# A nanobody at the tyrosine site of a YgiT-type zinc finger

A tyrosine marks this site, offering a ring to pack against and a hydroxyl for hydrogen bonding. It belongs to the target, a YgiT-type zinc finger domain-containing protein from Desulfonatronovibrionaceae, and the binder is a 122-residue nanobody (VHH). All structures here are modeled, and all effects on binding are estimates that no experiment has checked.

Target: MKCHVCGGRMDSIRSDLPFKLDQHKIIVVKDMPVEQCQSCYEFLIQDPVMEYLDCLLDSVDSGIELEVRRFAA

Starting binder: QVQLQESGGGLVQAGGSLRLSCAKSGRPRLIIAMGWFRQAPGKEREFVAAIQEFNGSPNYADSVKGRFTILRDKGMNTAYLQMNSLEPEDTAVYYCAAQGLERGSSGFQFFWGQGTQVTVSS

Here is the predicted structure of the unmutated complex.
Amino acid sequence: MKCHVCGGRMDSIRSDLPFKLDQHKIIVVKDMPVEQCQSCYEFLIQDPVMEYLDCLLDSVDSGIELEVRRFAA
Amino acid sequence: QVQLQESGGGLVQAGGSLRLSCAKSGRPRLIIAMGWFRQAPGKEREFVAAIQEFNGSPNYADSVKGRFTILRDKGMNTAYLQMNSLEPEDTAVYYCAAQGLERGSSGFQFFWGQGTQVTVSS
Repeated sequence: MKCHVCGGRMDSIRSDLPFKLDQHKIIVVKDMPVEQCQSCYEFLIQDPVMEYLDCLLDSVDSGIELEVRRFAA
Repeated sequence: QVQLQESGGGLVQAGGSLRLSCAKSGRPRLIIAMGWFRQAPGKEREFVAAIQEFNGSPNYADSVKGRFTILRDKGMNTAYLQMNSLEPEDTAVYYCAAQGLERGSSGFQFFWGQGTQVTVSS
């Protein structure tokens, strides 16, 4: 599959991603399945994965400043 | 809103050097990478270089390998493009780009700067 931005090769990978919720809270999602361009590093994320991420990021737990969660298939 | 501002463009003679800078502002949920694209008159915009946020891994178009170096400061608020051994064919508008997830966005997207002109005279 070719990258729509630069025409490079897209590969399926698993990546660990730290998301900032605000100045004081970070959620790290480990082993997240993404497509990434090997030239310009563009991510493409399939709808079910993005839906999971949206739910996680919107479900704010007061009192937790750092959370680490492994993506479950 | 993520915004990108380029600087450092200008006129230089062949064989010379320039350093471009790109400052990123805003508070995205995540930035994956920053990079540079360029567009010469009458041509399509082309990839030049990119650097991955987490590990600092750079990648380059074949046409610039060995002559250009992409760098970042710690914290990934600024990316640089060191351009050495410039040739007239490097003449273009150079665009800073970033890829990431904006707050409230339905997905990952590219963010683009306004561009800075680089002119290499022979």

Numbering runs sequentially along each chain and follows no antibody scheme. The tyrosine is the target's Y41, met chiefly by the binder's CDR2 loop. CDR1 lies along the target strand from L17 to K20, while CDR3 spans E42, F43 and the helix bearing M50. Each mutant is built on the best design so far and compared with it.

## CDR2 at Y41 and CDR3 at the helix

The first mutant, P58N, replaces a CDR2 proline that only grazes the target's Y41. The swap is predicted to leave the binder about equally potent, and it is not kept. The backbone of N58 gains a hydrogen bond to Y41 while the binder's S57 loses one, so the interaction seems merely to move along the loop.

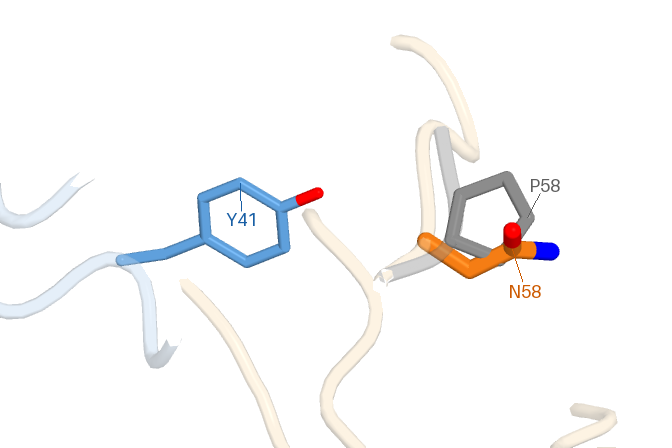
P58N beside the target's Y41, with the old side chain in gray, the new one in orange and target residues in blue. Here and below, any dashes link polar atoms that lie close in one sampled model; a bond that most other predictions lack is treated as absent in the text.

The next mutant pairs I31L, at a CDR1 position with no steady target contact, with L101V, where a CDR3 leucine rests on the target's F19 and M50. The model expects binding to rise, and both swaps are carried forward. L31 still makes no steady contact, and V101 keeps F19 but gives up M50. The binder's F108 shifts from the target's F19 to L17, and its S106 now packs on L53 and hydrogen-bonds to D54. A smaller residue may let CDR3 settle against the helix, though neither swap is tested alone.

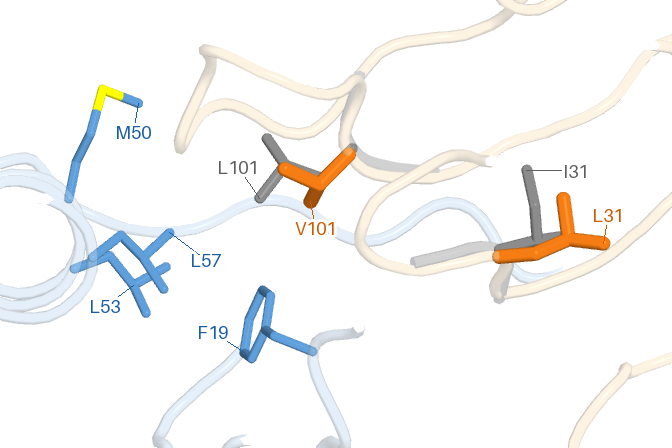
L101V and I31L, with the target's F19, M50, L53 and L57.

N59L removes a CDR2 asparagine that lies against the target's Y41 and hydrogen-bonds to the backbone of S39. In the prediction, this variant associates far less readily than the best design so far, and no reliable pose emerges. Leucine is similar in size but cannot hydrogen-bond through its side chain, which probably leaves the target backbone without a partner.

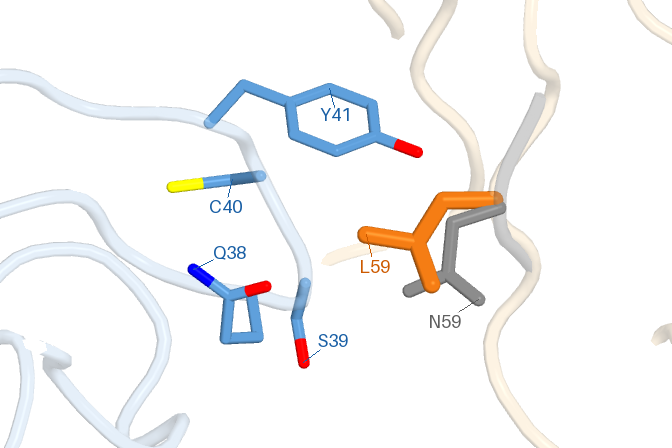
N59L, laid onto the earlier design's pose, near the target's Q38, S39, C40 and Y41.

G107V adds a side chain where CDR3 just brushes the target's M50. If tested, it is expected to come out far behind, and the model cannot place it with confidence. The loop may need glycine's backbone freedom, or may lack room for a branched residue.

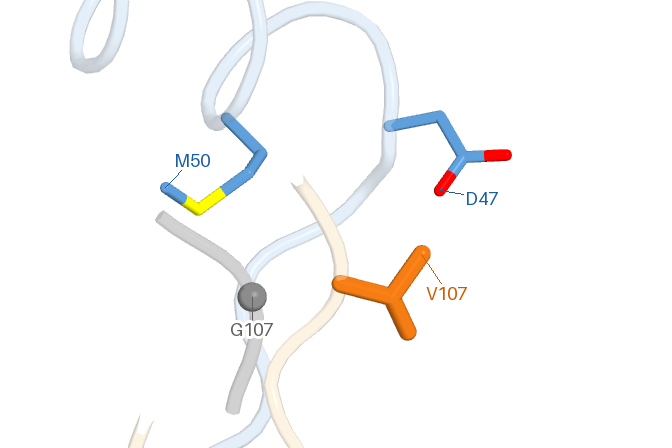
G107V near the target's D47 and M50.

S57V alters a CDR2 serine whose backbone now hydrogen-bonds to the target's Y41, and R103K alters a CDR3 arginine that by this stage has no steady contact. Introduced together, they produce a large predicted loss in binding and an uncertain pose. The contacts do not explain this, since valine retains a backbone and lysine retains the charge.

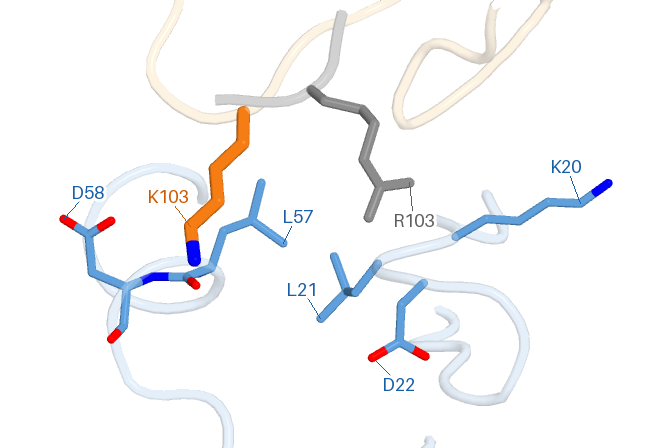
R103K, laid onto the earlier design's pose, near the target's K20, L21, D22, L57 and D58.

## The strands bearing F43 and F19

The binder's Q99, in CDR3, packs against the target's E42 and F43 and hydrogen-bonds to the F43 backbone. There is reason to expect that Q99E makes binding much weaker, and the complex has no dependable pose. Glutamate keeps the shape but loses the amide's ability to donate a hydrogen bond, and its negative charge would plausibly repel E42.

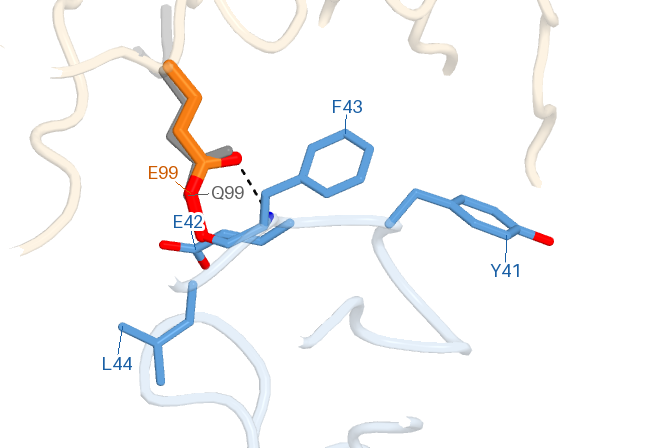
Q99E beside the target's Y41, E42, F43 and L44.

L30Y enlarges a CDR1 leucine nestled against the target's L17, P18 and F19, while P58I replaces the proline at the edge of Y41. The prediction is that the pair may render the binder far less potent, with no well-defined placement. Tyrosine could crowd the nonpolar patch, but the two effects cannot be separated.

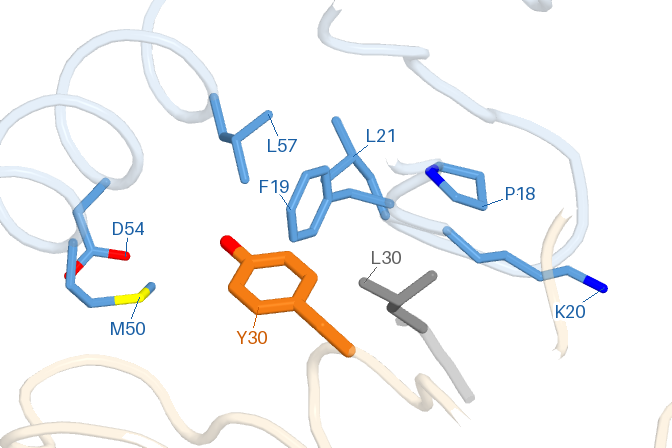
L30Y among target residues including P18, F19, K20 and L21.

Q99N shortens the glutamine that lies on the target's E42 and F43 and bonds to the F43 backbone. Here the model expects binding to rise, and the swap joins the best design so far. N99 keeps the hydrogen bond and the E42 contact, though it no longer packs on F43. Elsewhere, the backbone of the binder's P58 gains a hydrogen bond to Y41, and F108 leaves the target's L17. Taken with Q99E, this suggests that a neutral amide matters, and that the shorter one makes its bond with less flexibility to give up.

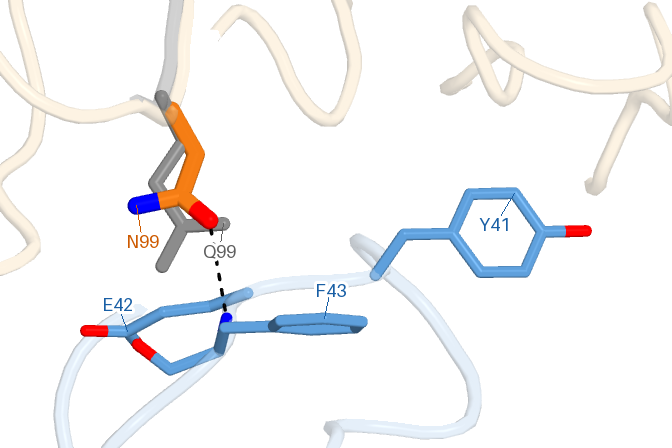
Q99N beside the target's Y41, E42 and F43.

## Close packing around Y41 and D54

Q52K changes a CDR2 glutamine lying on the target's Y41, and S106T changes the CDR3 serine that touches L53 and hydrogen-bonds to D54. The double mutant is modeled as associating far less readily, without a trustworthy pose. Either a new charge beside the ring or an extra methyl against the helix could be responsible.

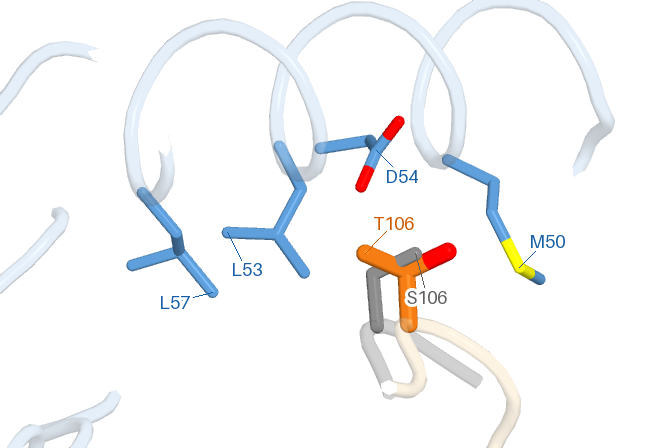
S106T facing the target's M50, L53, D54 and L57.

A50I enlarges a CDR2 alanine tucked against the target's C40 and Y41, and N99M replaces the asparagine that touches E42 and bonds to the F43 backbone. In a test, the pair is predicted to fall far behind the best design so far. Its position on the target is unresolved. Isoleucine may overfill a tight space, and methionine lacks the amide, so either swap could do harm.

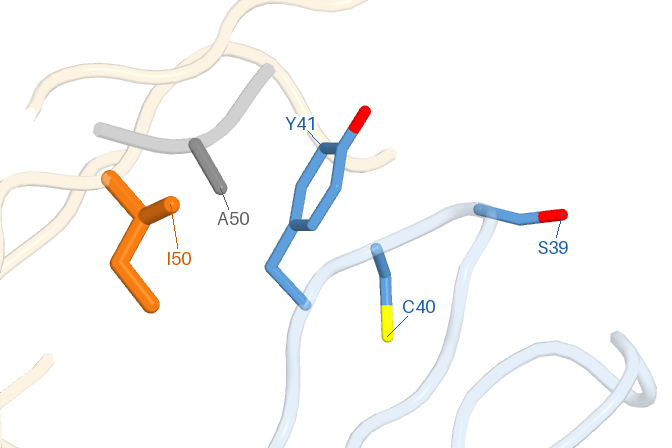
A50I against the target's S39, C40 and Y41.

## The CDR3 aromatics and the CDR1 edge

S105T modifies a CDR3 serine that skims the target's L57, and F108Y adds a hydroxyl to a ring packed on F43 and I45. Together they produce a steep loss in computed binding, and no convincing pose is found. A hydroxyl may sit poorly among nonpolar neighbors, although this mutant alone cannot assign the cause.

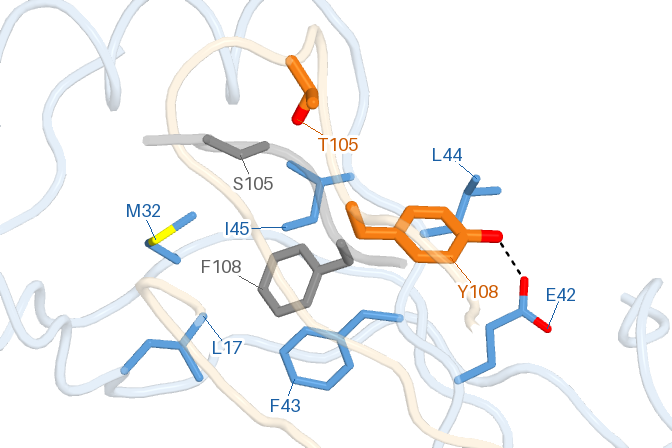
F108Y and S105T, with target residues including L17, M32, F43 and I45.

S105R changes the same serine near the target's L57, this time with F110L, at a CDR3 ring that covers V5, C40 and E42. The model gives reason to expect much weaker binding. R105 remains at the fringe of L57, while L110 reaches only V5. Losing the ring's coverage of C40 and E42 is the likelier explanation, but the arginine may contribute.

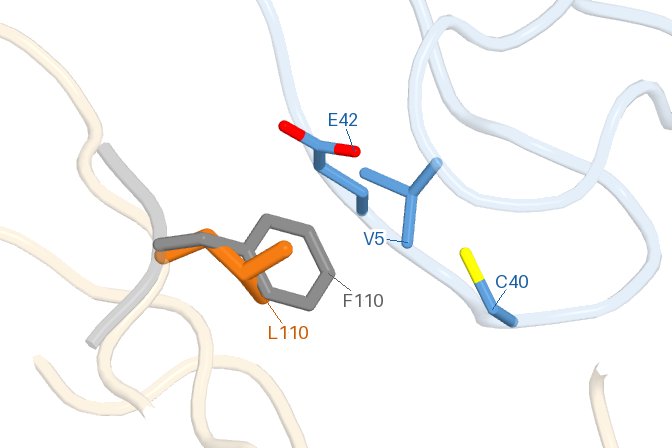
F110L near the target's V5, C40 and E42.

L30I reshapes the leucine on the target's L17, P18 and F19, and P58A replaces the proline whose backbone now bonds to Y41. These swaps may render the binder far less potent, according to a model that cannot settle on a pose. Branching nearer the backbone could spoil the fit at position 30. Alanine could also loosen CDR2, though the earlier tolerance of P58N suggests proline is not indispensable.

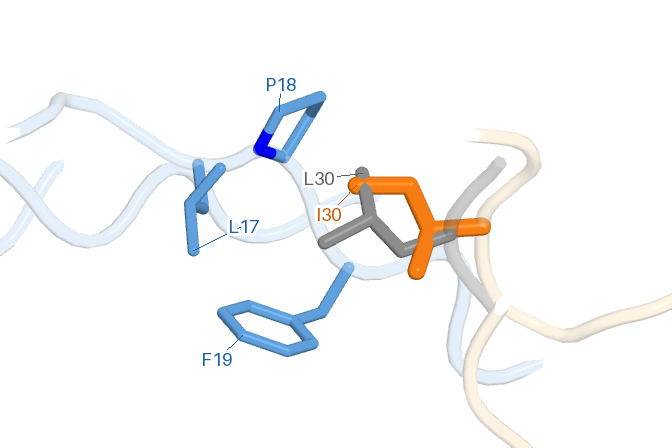
L30I against the target's L17, P18 and F19.

F108Y now appears alone, at the ring that rests on the target's F43 and I45. The model expects binding to fall sharply and offers no credible placement. The added hydroxyl is therefore enough for a large predicted loss, probably because this nonpolar pocket has neither room nor a partner for it.

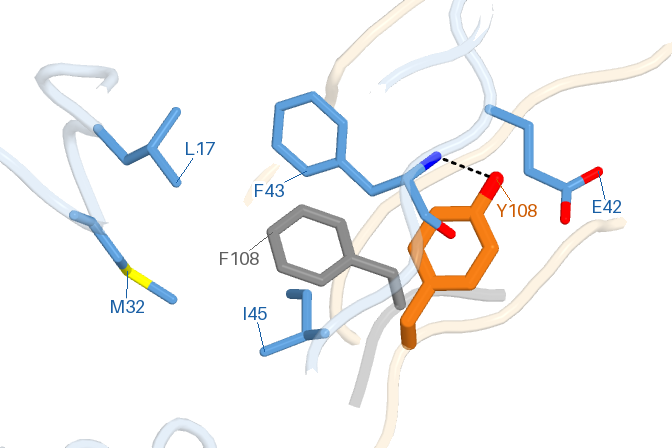
F108Y among the target's L17, M32, E42, F43 and I45.

R29F replaces a CDR1 arginine that lies on the target's L21 and L57 and makes a backbone-to-backbone hydrogen bond with K20. This variant is predicted to associate far less readily, and its pose is in doubt. Although the neighbors are nonpolar, a rigid ring may not follow arginine's flexible path and could disturb the backbone pairing.

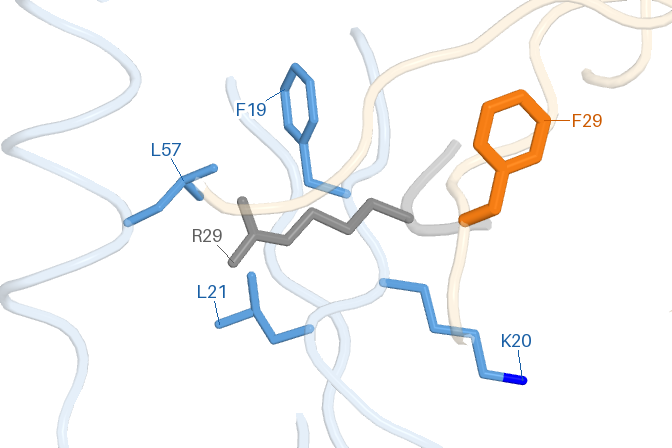
R29F near the target's F19, K20, L21 and L57.

P28W changes a CDR1 proline in glancing contact with the target's K20, and F108W enlarges the ring on F43 and I45. If tested, this mutant should by the model's estimate trail far behind, and it has no secure pose. A pocket too tight for anything beyond phenylalanine would fit both this result and F108Y, but P28W may share the blame.

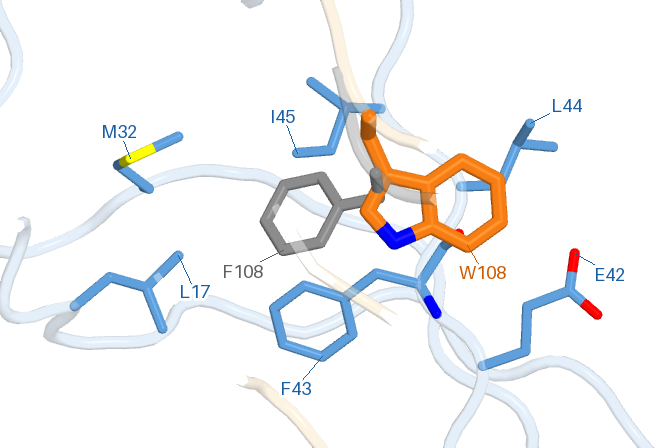
F108W among target residues including L17, M32, F43 and I45.

## The surface from V5 to Y41

F110W enlarges the CDR3 ring lying across the target's V5, C40 and E42. Introduced into the best design so far, it produces a predicted gain in binding and is kept. W110 preserves that packing and adds a hydrogen bond to E42, while the binder's framework F37 loses touch with the target's C6. The indole probably suits this spot because it combines a broad face with an NH donor for the acidic neighbor.

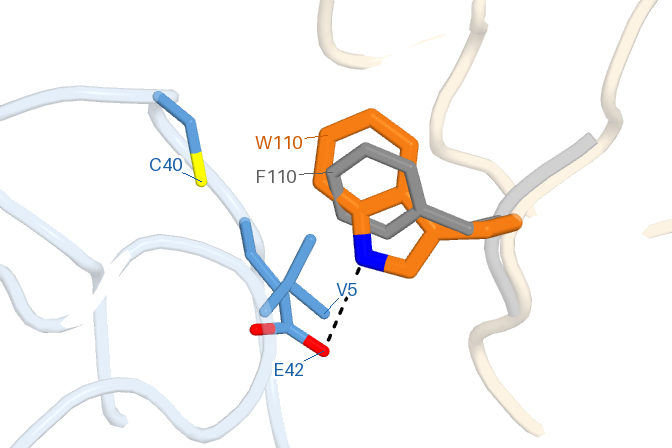
F110W against the target's V5, C40 and E42.

Q52Y and N59V replace two CDR2 amides that flank the target's Y41, the former hydrogen-bonded to Q36 and the latter to the backbone of Q38 and S39. There is reason to expect far weaker binding, and the model yields no firm pose. Valine, like leucine before it, cannot supply the side-chain bonds at position 59, though the bulk of Y52 may also interfere.

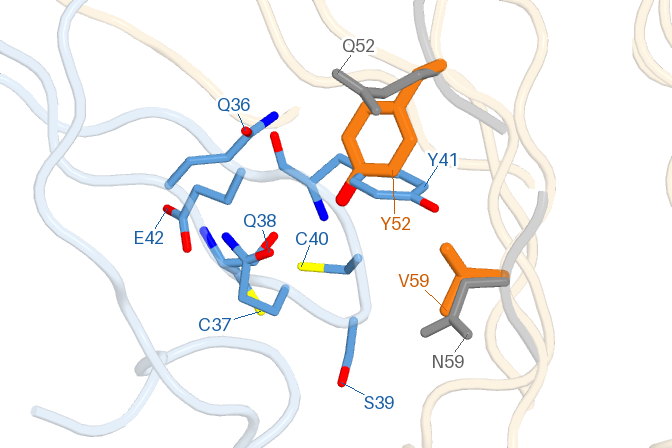
N59V and Q52Y, laid onto the earlier design's pose, along the target's Q36 to E42.

## The whole interface

The best design overall carries I31L, Q99N, L101V and F110W. It is predicted to bind far better than the starting binder, and its modeled interface is moderately confident.

Final binder: QVQLQESGGGLVQAGGSLRLSCAKSGRPRLLIAMGWFRQAPGKEREFVAAIQEFNGSPNYADSVKGRFTILRDKGMNTAYLQMNSLEPEDTAVYYCAANGVERGSSGFQWFWGQGTQVTVSS

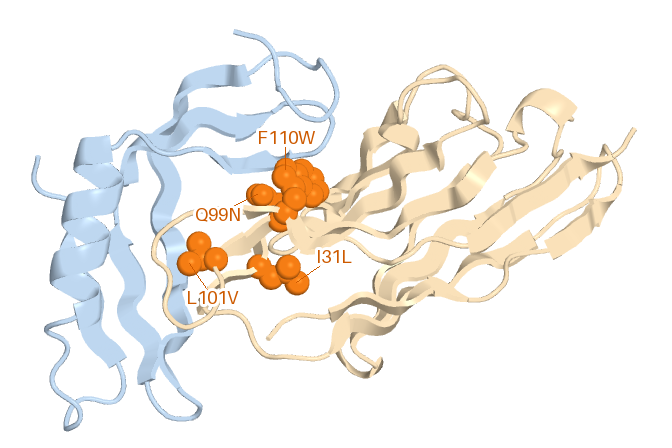
The final complex, with the target in pale blue, the binder in pale orange and the side chains that differ from the start as orange spheres.

The predictions favor a binder that surrounds the target's Y41 with compact residues and neutral amides: A33, A50, Q52 and especially N59, which also bonds to the target backbone. In CDR3 they favor a short amide at 99 for the F43 backbone, phenylalanine at 108 for F43 and I45, and tryptophan at 110 for V5, C40 and E42. The binder's R29 and L30 hold the strand around F19, and G107 appears to need to stay small. Support for V101, L30, A50, Q52 and the S106 bond to the target's D54 is less direct, since those positions change only in paired swaps.

The predictions most clearly disfavor a nonpolar side chain at binder position 59, an acid at 99, a branched residue at 107, a hydroxyl on the ring at 108 and phenylalanine at 29. Added bulk is favored only at 110, where the larger ring also brings a hydrogen bond that the target can accept.